# An antibody interface with ferrous iron transport protein A

A lone phenylalanine, set on a strand beside the leucines of a helix, distinguishes the site considered here on ferrous iron transport protein A from Bacteroidota. The binder is an antibody Fv, and residues are numbered sequentially along each chain shown, not by an antibody convention.

Target sequence: MNIRSVADLTPGESGIINGFMDDALSLKLLEMGCLPGQPIKFNFAAPFGDPICVSVAGYNLSLRLDEAITISIQ

Starting design: VH: QVQLVQSGAEVKKPGASVKVSCKAFGYTFTDYVMHWVRQAPGQGLEWVGWIYPENGDTNYAQKFQGRVTMTRDTSISTAYMELSRLRSDDTAVYYCARLSREDGPEMIWGQGTMVTVSS VL: DIQMTQSPSSVSASVGDRVTIACRASESHSKMLNWYQQRPGKAPQLLIYAADNLQSGVPSRFSGSGSGTDFTLTINSLQPEDFATYYCQQLHRDPLTFGGGTKLEIK

In silico complex, binder last:
């Protein structure tokens, strides 16, 4: 199954969060505003591609790639 | 403060259409998906779909596919839900709702719009 | 879509009682489940988020538990203002589906 994640977004691209693929991270991500049915936009990445800066729920958020891959998008 | 204000109650005959509006206040309308949820009298909450106002993308529950159309007008921060070919079991209160981060992971609801479908 | 099954559909209880309401998910294993209270004529209000986290301003007599597919809402020492309908909602995967509701009636 080829599931797109937040880590698959390109600069300027927005996705709609589908769900969480890692139960241990899901509460942290929910409290940071990464909720299913919310838009999330890739702004830019740090050198070497990690972490990434995303826009979600009206603010900018830094996500590590190992967090971003656990957030599926539609 | 974030507020969603919906259009007034509607009475419709079977076979007609209804268009409910939801005007958003207190936040950037295009930053959040707008959900629509309905509740028939004495029944539970039923998700209808969402629209992403920034680009107009939609996702509809399978039950409503082909009968529901969600649109928006970003110039007036207003979302719309139109339901066609109405039947008596579409009688419900229709809510617009937005997910919140500000006050925890909850929905912020409009006041609801009663749609009554009767002969 | 993830289906949410609530039980019981209604319950009658007395002030001071302990009431437990169950919610079962068709496939979810996460704790991403909210509980809402809905009073007649009002929109639902959040009580518990992510299975067991009490929302700010909610009395401590409310608690939630569960993971995987089985979740519960417990009301300890029931009060007259707790007369309402209670819903679970999964937040594991879009669309954010609801349980069928449990109507709590105070004797």
């Amino acid at each position: 199954m080829n599931i797109r994640s937040v880590a698959d977004l390109t600069p300027g691209e927005s996705g709609i969060i589908n769900g969480f693929m890692d139960d241990a991270l899901s509460l942290k991500l929910l409290e940071m505003g990464c909720l299913p049915g919310q838009p999330i936009k890739f702004n830019f990445a740090a050198p070497f591609g990690d972490p990434i800066c995303v826009s979600v729920a009206g603010y900018n958020l830094s996500l590590r790639l190992d967090e971003a891959i656990t957030i599926s998008i539609q | 403060q974030v507020q969603l204000v919906q259009s007034g109650a509607e009475v419709k005959k079977p076979g007609a259409s209804v268009k409910v509006s939801c005007k958003a206040f207190g936040y950037t309308f295009t930053d959040y998906v707008m959900h629509w949820v309905r509740q028939a009298p004495g029944q539970g909450l039923e998700w209808v779909g969402w629209i992403y106002p920034e680009n107009g993308d939609t996702n509809y529950a399978q039950k409503f596919q082909g009968r529901v159309t969600m649109t928006r007008d970003t110039s007036i921060s207003t979302a719309y839900m139109e339901l066609s070919r109405l039947r008596s079991d579409d009688t419900a209160v229709y809510y617009c709702a937005r997910l919140s981060r500000e006050d925890g992971p909850e929905m912020i609801w409009g006041q609801g719009t009663m749609v009554t479908v009767s002969s | 879509d993830i289906q949410m099954t609530q039980s019981p559909s209604s319950v009658s209880a007395s002030v001071g009682d302990r009431v437990t309401i169950a919610c079962r998910a068709s496939e979810s294993h996460s704790k991403m489940l909210n509980w809402y209270q809905q009073r007649p004529g009002k929109a639902p209000q959040l009580l518990i988020y992510a299975a067991d986290n009490l929302q700010s301003g909610v009395p401590s007599r409310f608690s939630g538990s569960g993971s995987g597919t089985d979740f519960t809402l417990t009301i300890n020492s029931l009060q007259p203002e707790d007369f309402a309908t209670y819903y679970c909602q999964q937040l594991h995967r879009d669309p954010l589906t609801f349980g069928g509701g449990t109507k709590l009636e105070i004797k």

All structures and effects on binding described here come from computational prediction, and none has been measured at the bench.

The phenylalanine is target F20. In the starting complex, the light chain covers it, the nearby N18 and much of the helix from D23 to E31. The heavy chain meets target I16, the stretch from G33 to P39, and A57 and Y59. Each mutant is compared with the parent sequence, meaning the best design up to that point, and only substitutions that improve on it are carried forward.

## The heavy-chain contact surface

Heavy-chain L99T, in CDR-H3, is predicted to diminish binding. The leucine rests against target L35 and Q38, whereas the mutant cannot be placed on the target with confidence. Threonine is shorter and more polar, so it may cover this partly nonpolar surface poorly.

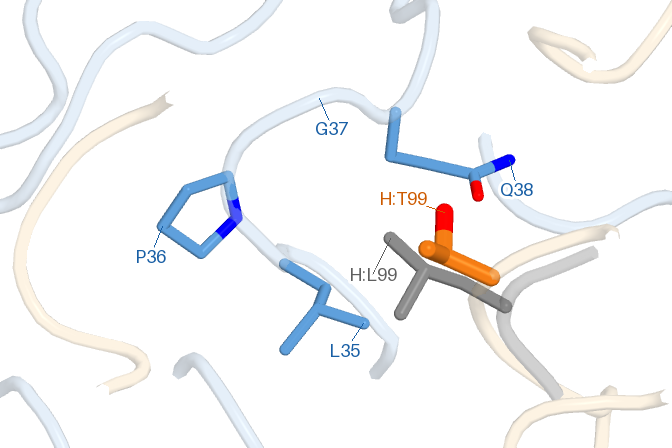
Heavy-chain L99T, with the old side chain in gray, the new one in orange, and target L35, P36, G37 and Q38 in blue. In every panel, a dashed line is a polar contact in that particular model; some don't hold up in repeat predictions, and the text doesn't count them.

Diminished binding is also predicted for heavy-chain Y32H, in CDR-H1. Tyrosine lies against target A57 and hydrogen-bonds to its backbone. The smaller histidine may fall short of that backbone, although there is no reliable structure of the mutant to confirm this.

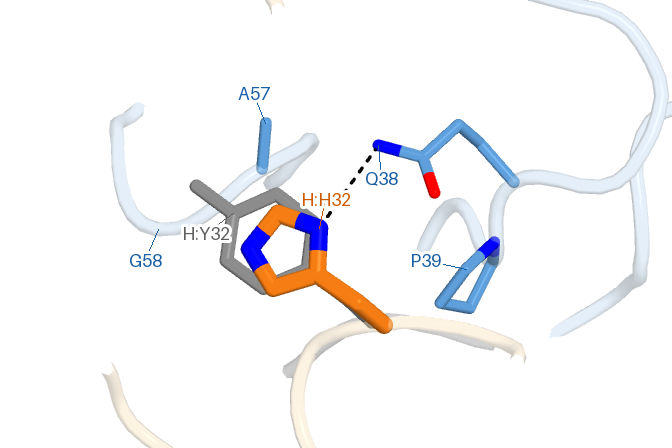
Heavy-chain Y32H beside target Q38, P39, A57 and G58.

Back in CDR-H3, heavy-chain P105L is expected to diminish binding. Proline sits against target L30 and L35, and with leucine the arrangement of the complex becomes uncertain. Both residues are nonpolar, which suggests that the compact ring of proline, or its restraint on the loop, is what matters.

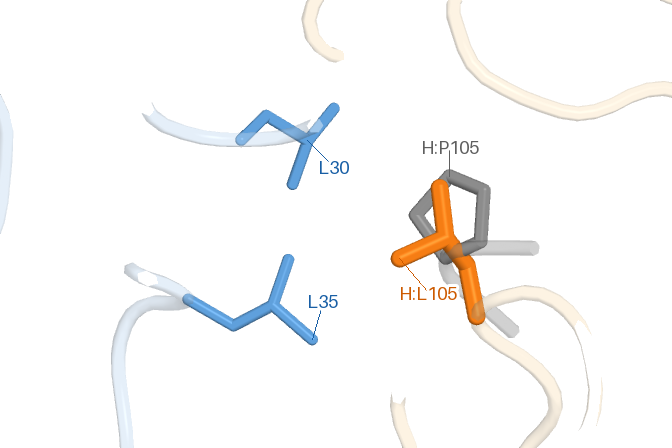
Heavy-chain P105L with target L30 and L35.

## The target strands and neighboring helix

Light-chain H92W, in CDR-L3, is predicted to boost binding, and it enters the parent sequence. Histidine contributes a backbone-to-backbone hydrogen bond with target F20. Tryptophan preserves that bond and also lays its side chain against target F20, D23 and S26, while light-chain D94 gains contact with target G37. The broad indole ring plausibly helps by spanning strand and helix.

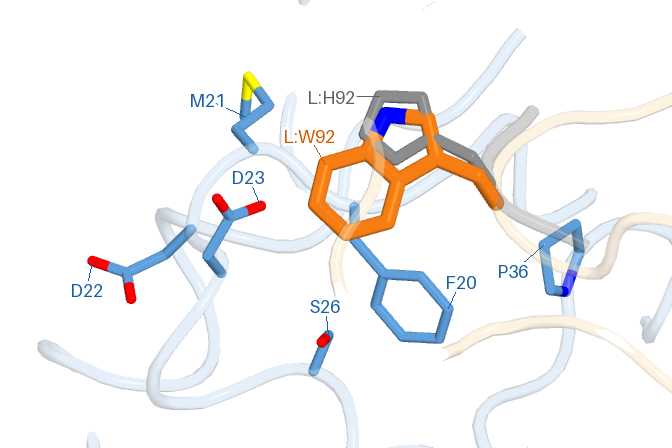
Light-chain H92W among target F20, D22, D23 and S26.

The CDR-H2 substitution heavy-chain Y52A diminishes predicted binding. Tyrosine covers target I16 and P39, whereas alanine only grazes I16. Contacts also disappear between heavy-chain L99 and target G37, and between light-chain L91 and target L30. The ring probably both buries a nonpolar patch and steadies the wider interface.

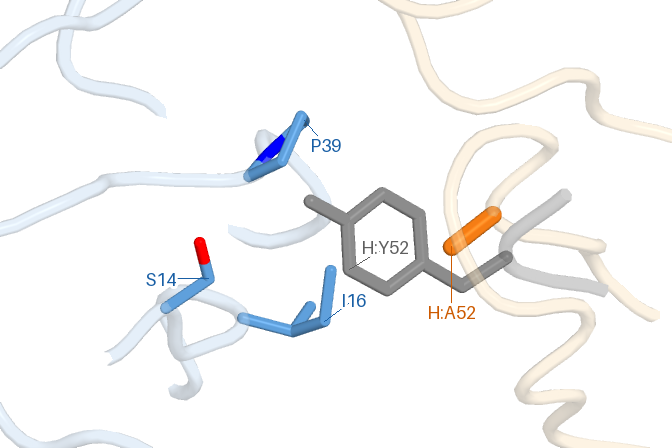
Heavy-chain Y52A opposite target S14, I16 and P39.

Made together in CDR-L1, light-chain H29I and M32L are predicted to boost binding, and both are retained. Neither residue at position 29 holds a persistent contact with the target. Leucine at position 32 meets target F20, S26, L27 and L30, just as methionine does, and heavy-chain L99 loses its contact with target G37. The contacts therefore do not explain the gain. Leucine's lower flexibility or support of the loop by isoleucine could contribute, but the effects cannot be separated.

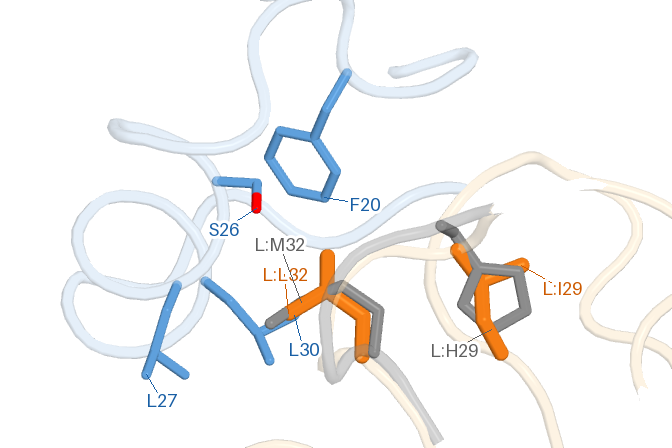
Light-chain H29I and M32L, with target F20, S26, L27 and L30.

Heavy-chain N59T, in CDR-H2, leaves predicted binding essentially unchanged and is not retained. Either side chain merely brushes target Q74, as expected of a peripheral position. An added contact between heavy-chain R101 and target A57 brings no evident advantage.

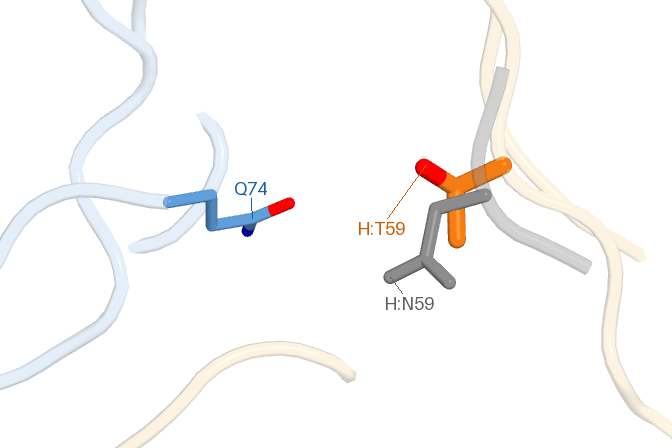
Heavy-chain N59T near target Q74.

Light-chain S30H, in CDR-L1, is predicted to diminish binding sharply. Serine makes only glancing contact with target D23 and S26. Histidine presses against D23 and hydrogen-bonds to it, but light-chain W92 loses its own contact with that aspartate. The larger residue may crowd its neighbor, at a cost that the new hydrogen bond does not repay.

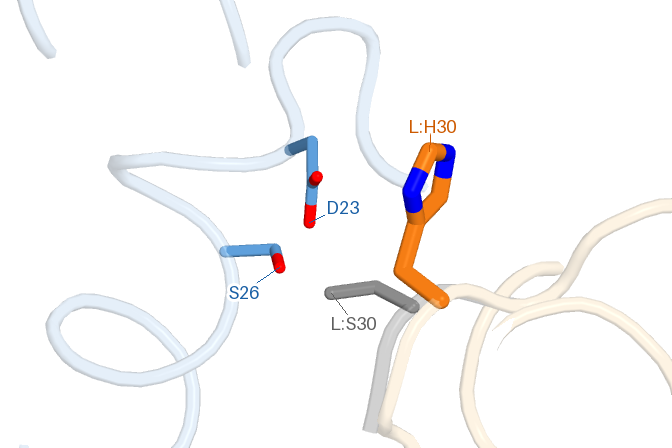
Light-chain S30H next to target D23 and S26.

## The CDR-H3 loop

With heavy-chain E102I, predicted binding is greatly diminished. The glutamate lies against target Y59, and the mutant yields no trustworthy binding geometry. A nonpolar side chain branched close to the backbone may suit this part of the loop poorly, but the cause remains unresolved.

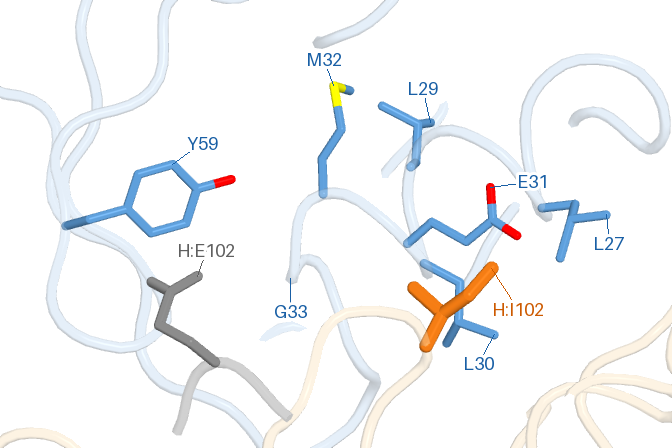
Heavy-chain E102I laid onto the pose of the parent sequence, with target L30, E31, M32, G33 and Y59.

The pair heavy-chain R101P and E102P is predicted to leave binding about the same, so the parent sequence stands. At position 101, a faint contact with target A57 gives way to packing against target G33 and L35. At position 102, the contact with target Y59 is lost. A gain may be offsetting a loss, and in this combination at least, the glutamate is dispensable.

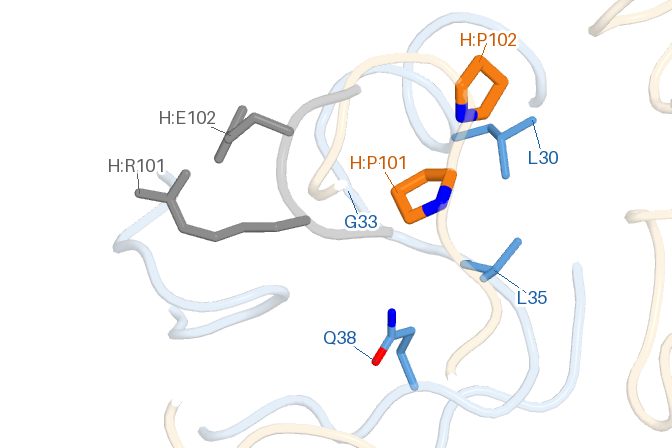
Heavy-chain R101P and E102P, with the earlier binder laid onto the new pose beside target L30, G33, L35 and Q38.

Heavy-chain E106N boosts predicted binding and joins the parent sequence. Glutamate has no lasting contact with the target, and asparagine only skims target L35. More changes around it: heavy-chain Y32 gains a hydrogen bond to the backbone of target G58, while heavy-chain L99 and R101 settle against target G37 and A57, respectively. The benefit thus appears indirect, perhaps because a shorter, uncharged residue lets the loop seat more closely.

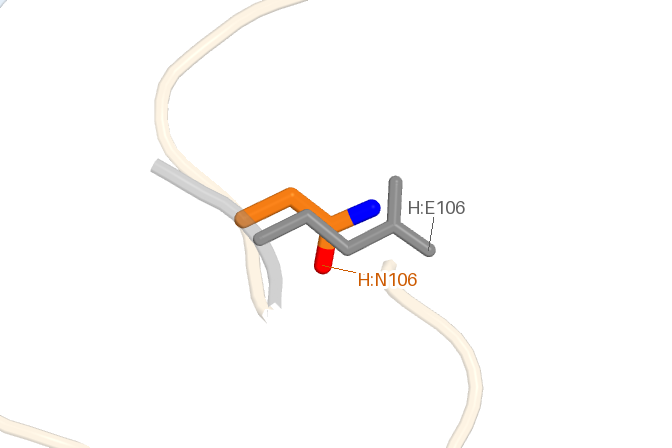
Heavy-chain E106N, with no target residue near enough to be drawn.

## The light-chain loops

Light-chain R93D, in CDR-L3, is predicted to diminish binding. Arginine lies along target N18 and G19, whereas aspartate makes only marginal contact with these residues and with target F20 and P36. None of them is charged, so the lost length of the side chain may matter more than its reversed charge.

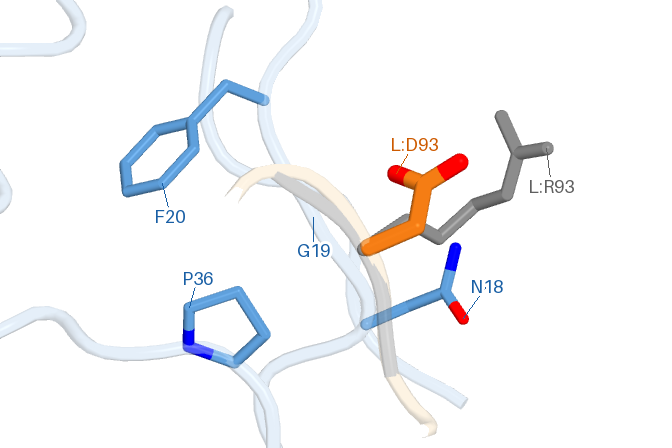
Light-chain R93D alongside target N18, G19, F20 and P36.

For light-chain S30L, the prediction is strongly diminished binding. Serine's light touch on target D23 and S26 is replaced by firmer packing against D23. Meanwhile, light-chain W92 loses both its contact with target D23 and its backbone hydrogen bond to target F20. Leucine and histidine differ chemically yet disturb the same neighbor, which points to size as the likely problem.

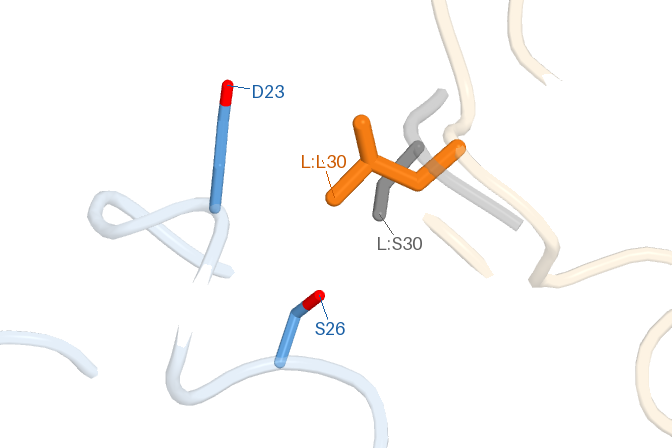
Light-chain S30L with target D23 and S26.

Light-chain S30K is likewise expected to diminish binding severely. Lysine could in principle pair with target D23, which serine scarcely reaches, but no dependable complex emerges. The result is consistent with a shortage of room that a complementary charge cannot overcome.

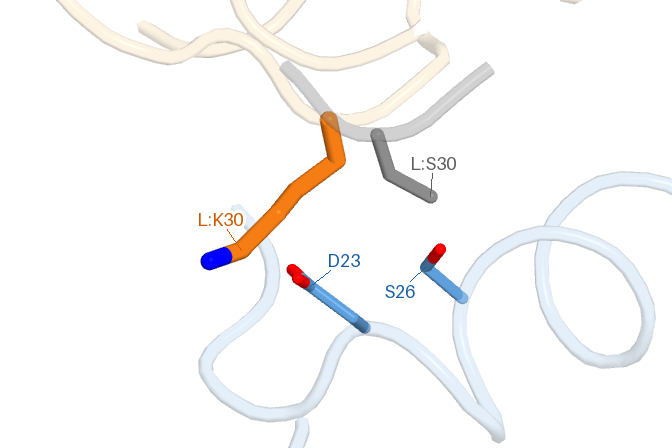
Light-chain S30K laid onto the pose of the parent sequence, beside target D23 and S26.

Further along CDR-L1, light-chain L32Y greatly diminishes computed binding. Leucine fits against target F20, S26 and L27, while tyrosine meets target F20 and L30. The disturbance spreads: light-chain L91 parts from target L30, light-chain W92 trades target S26 for D22, and heavy-chain Y32 loses its hydrogen bond to target G58. The ring seems too large to fit without shifting the interface.

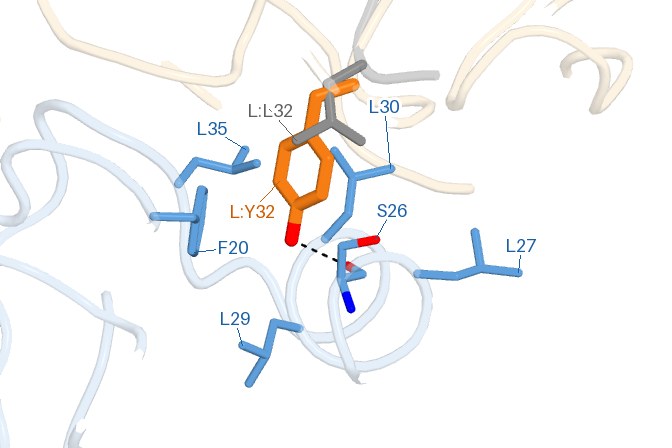
Light-chain L32Y among target F20, S26, L27 and L30.

Light-chain L32S is also predicted to diminish binding by a wide margin. Leucine's packing is reduced to tenuous contacts with target F20, S26 and L30, and light-chain D94 separates from target G37. A small polar residue presumably leaves this largely hydrophobic hollow unfilled. Together with the tyrosine mutant, this argues for an aliphatic side chain of intermediate size.

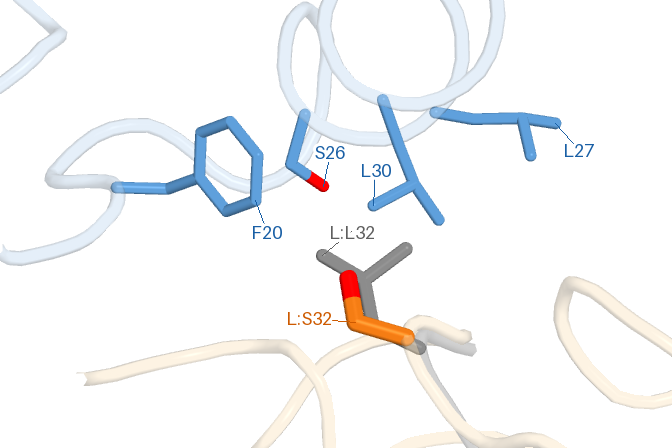
Light-chain L32S facing target F20, S26, L27 and L30.

## The two ends of the target helix

Heavy-chain R101I is predicted to boost binding and is taken into the parent sequence. Arginine hydrogen-bonds to the backbone of target E31 and extends across target M32, G33, A57 and Y59. Isoleucine gives up the hydrogen bond and sits against target G33, L35 and A57. A compact nonpolar residue may be less costly to bury here than a flexible, charged one. Proline also reaches G33 and L35, but its accompanying substitution prevents a direct comparison.

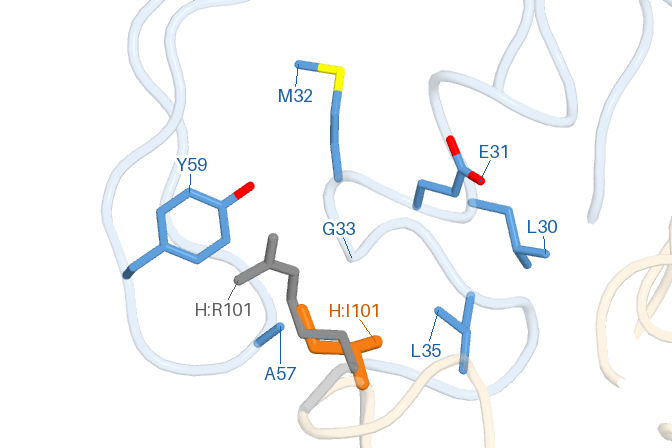
Heavy-chain R101I with target E31, G33, L35, A57 and Y59.

Little change in binding is predicted for light-chain W92K, and tryptophan stays. Lysine keeps the backbone hydrogen bond with target F20 and replaces the ring's packing with a salt bridge to target D23. Heavy-chain N59 and light-chain S28 gain hydrogen bonds to target Q74 and D23, respectively, and light-chain L91 reaches target L35. In exchange, heavy-chain V33 leaves target G37, and light-chain S30 loses the hydrogen bonds it makes to target D23 and S26 in this parent sequence. The two sets of interactions appear roughly equivalent.

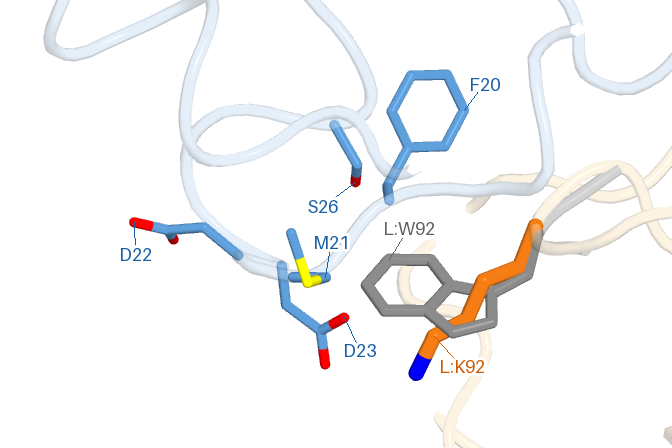
Light-chain W92K beside target F20, D22, D23 and S26.

## The interface as a whole

The best design of the series combines heavy-chain R101I and E106N with light-chain H29I, M32L and H92W. Together these are predicted to boost binding greatly over the starting design, and the interface is modelled with confidence.

Final design: VH: QVQLVQSGAEVKKPGASVKVSCKAFGYTFTDYVMHWVRQAPGQGLEWVGWIYPENGDTNYAQKFQGRVTMTRDTSISTAYMELSRLRSDDTAVYYCARLSIEDGPNMIWGQGTMVTVSS VL: DIQMTQSPSSVSASVGDRVTIACRASESISKLLNWYQQRPGKAPQLLIYAADNLQSGVPSRFSGSGSGTDFTLTINSLQPEDFATYYCQQLWRDPLTFGGGTKLEIK

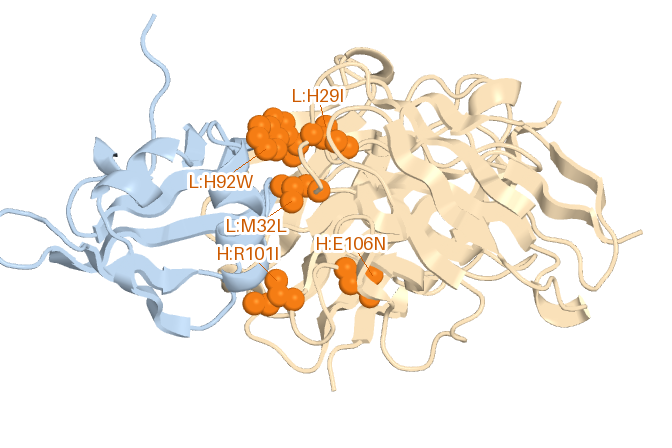
The whole final complex, with the target in pale blue, the binder in pale orange, and side chains that differ from the start as orange spheres.

On the light chain, the predictions favor a close fit around target F20 and the helix. Light-chain position 32 is best served by leucine, introduced alongside isoleucine at 29, and position 30 by a small serine that can hydrogen-bond to target D23 and S26. Light-chain position 92 does well with either tryptophan or lysine, both of which reach target D23. Backbone hydrogen bonds from light-chain positions 92 and 94 hold CDR-L3 to target F20 and N18, with arginine preferred to aspartate at light-chain 93.

On the heavy chain, the predictions favor nonpolar L99, I101 and P105 gathered around target L35, with neutral asparagine at heavy-chain 106. Aromatic residues complete the surface, heavy-chain Y32 against target A57 and heavy-chain Y52 over target I16 and P39.

The predictions argue against added bulk at light-chain 30, a much larger or smaller residue at light-chain 32, and isoleucine at heavy-chain 102. They also disfavor shortening heavy-chain Y32, Y52 or L99 and replacing heavy-chain P105 with leucine. Throughout, a new contact is best judged together with its effect on those around it.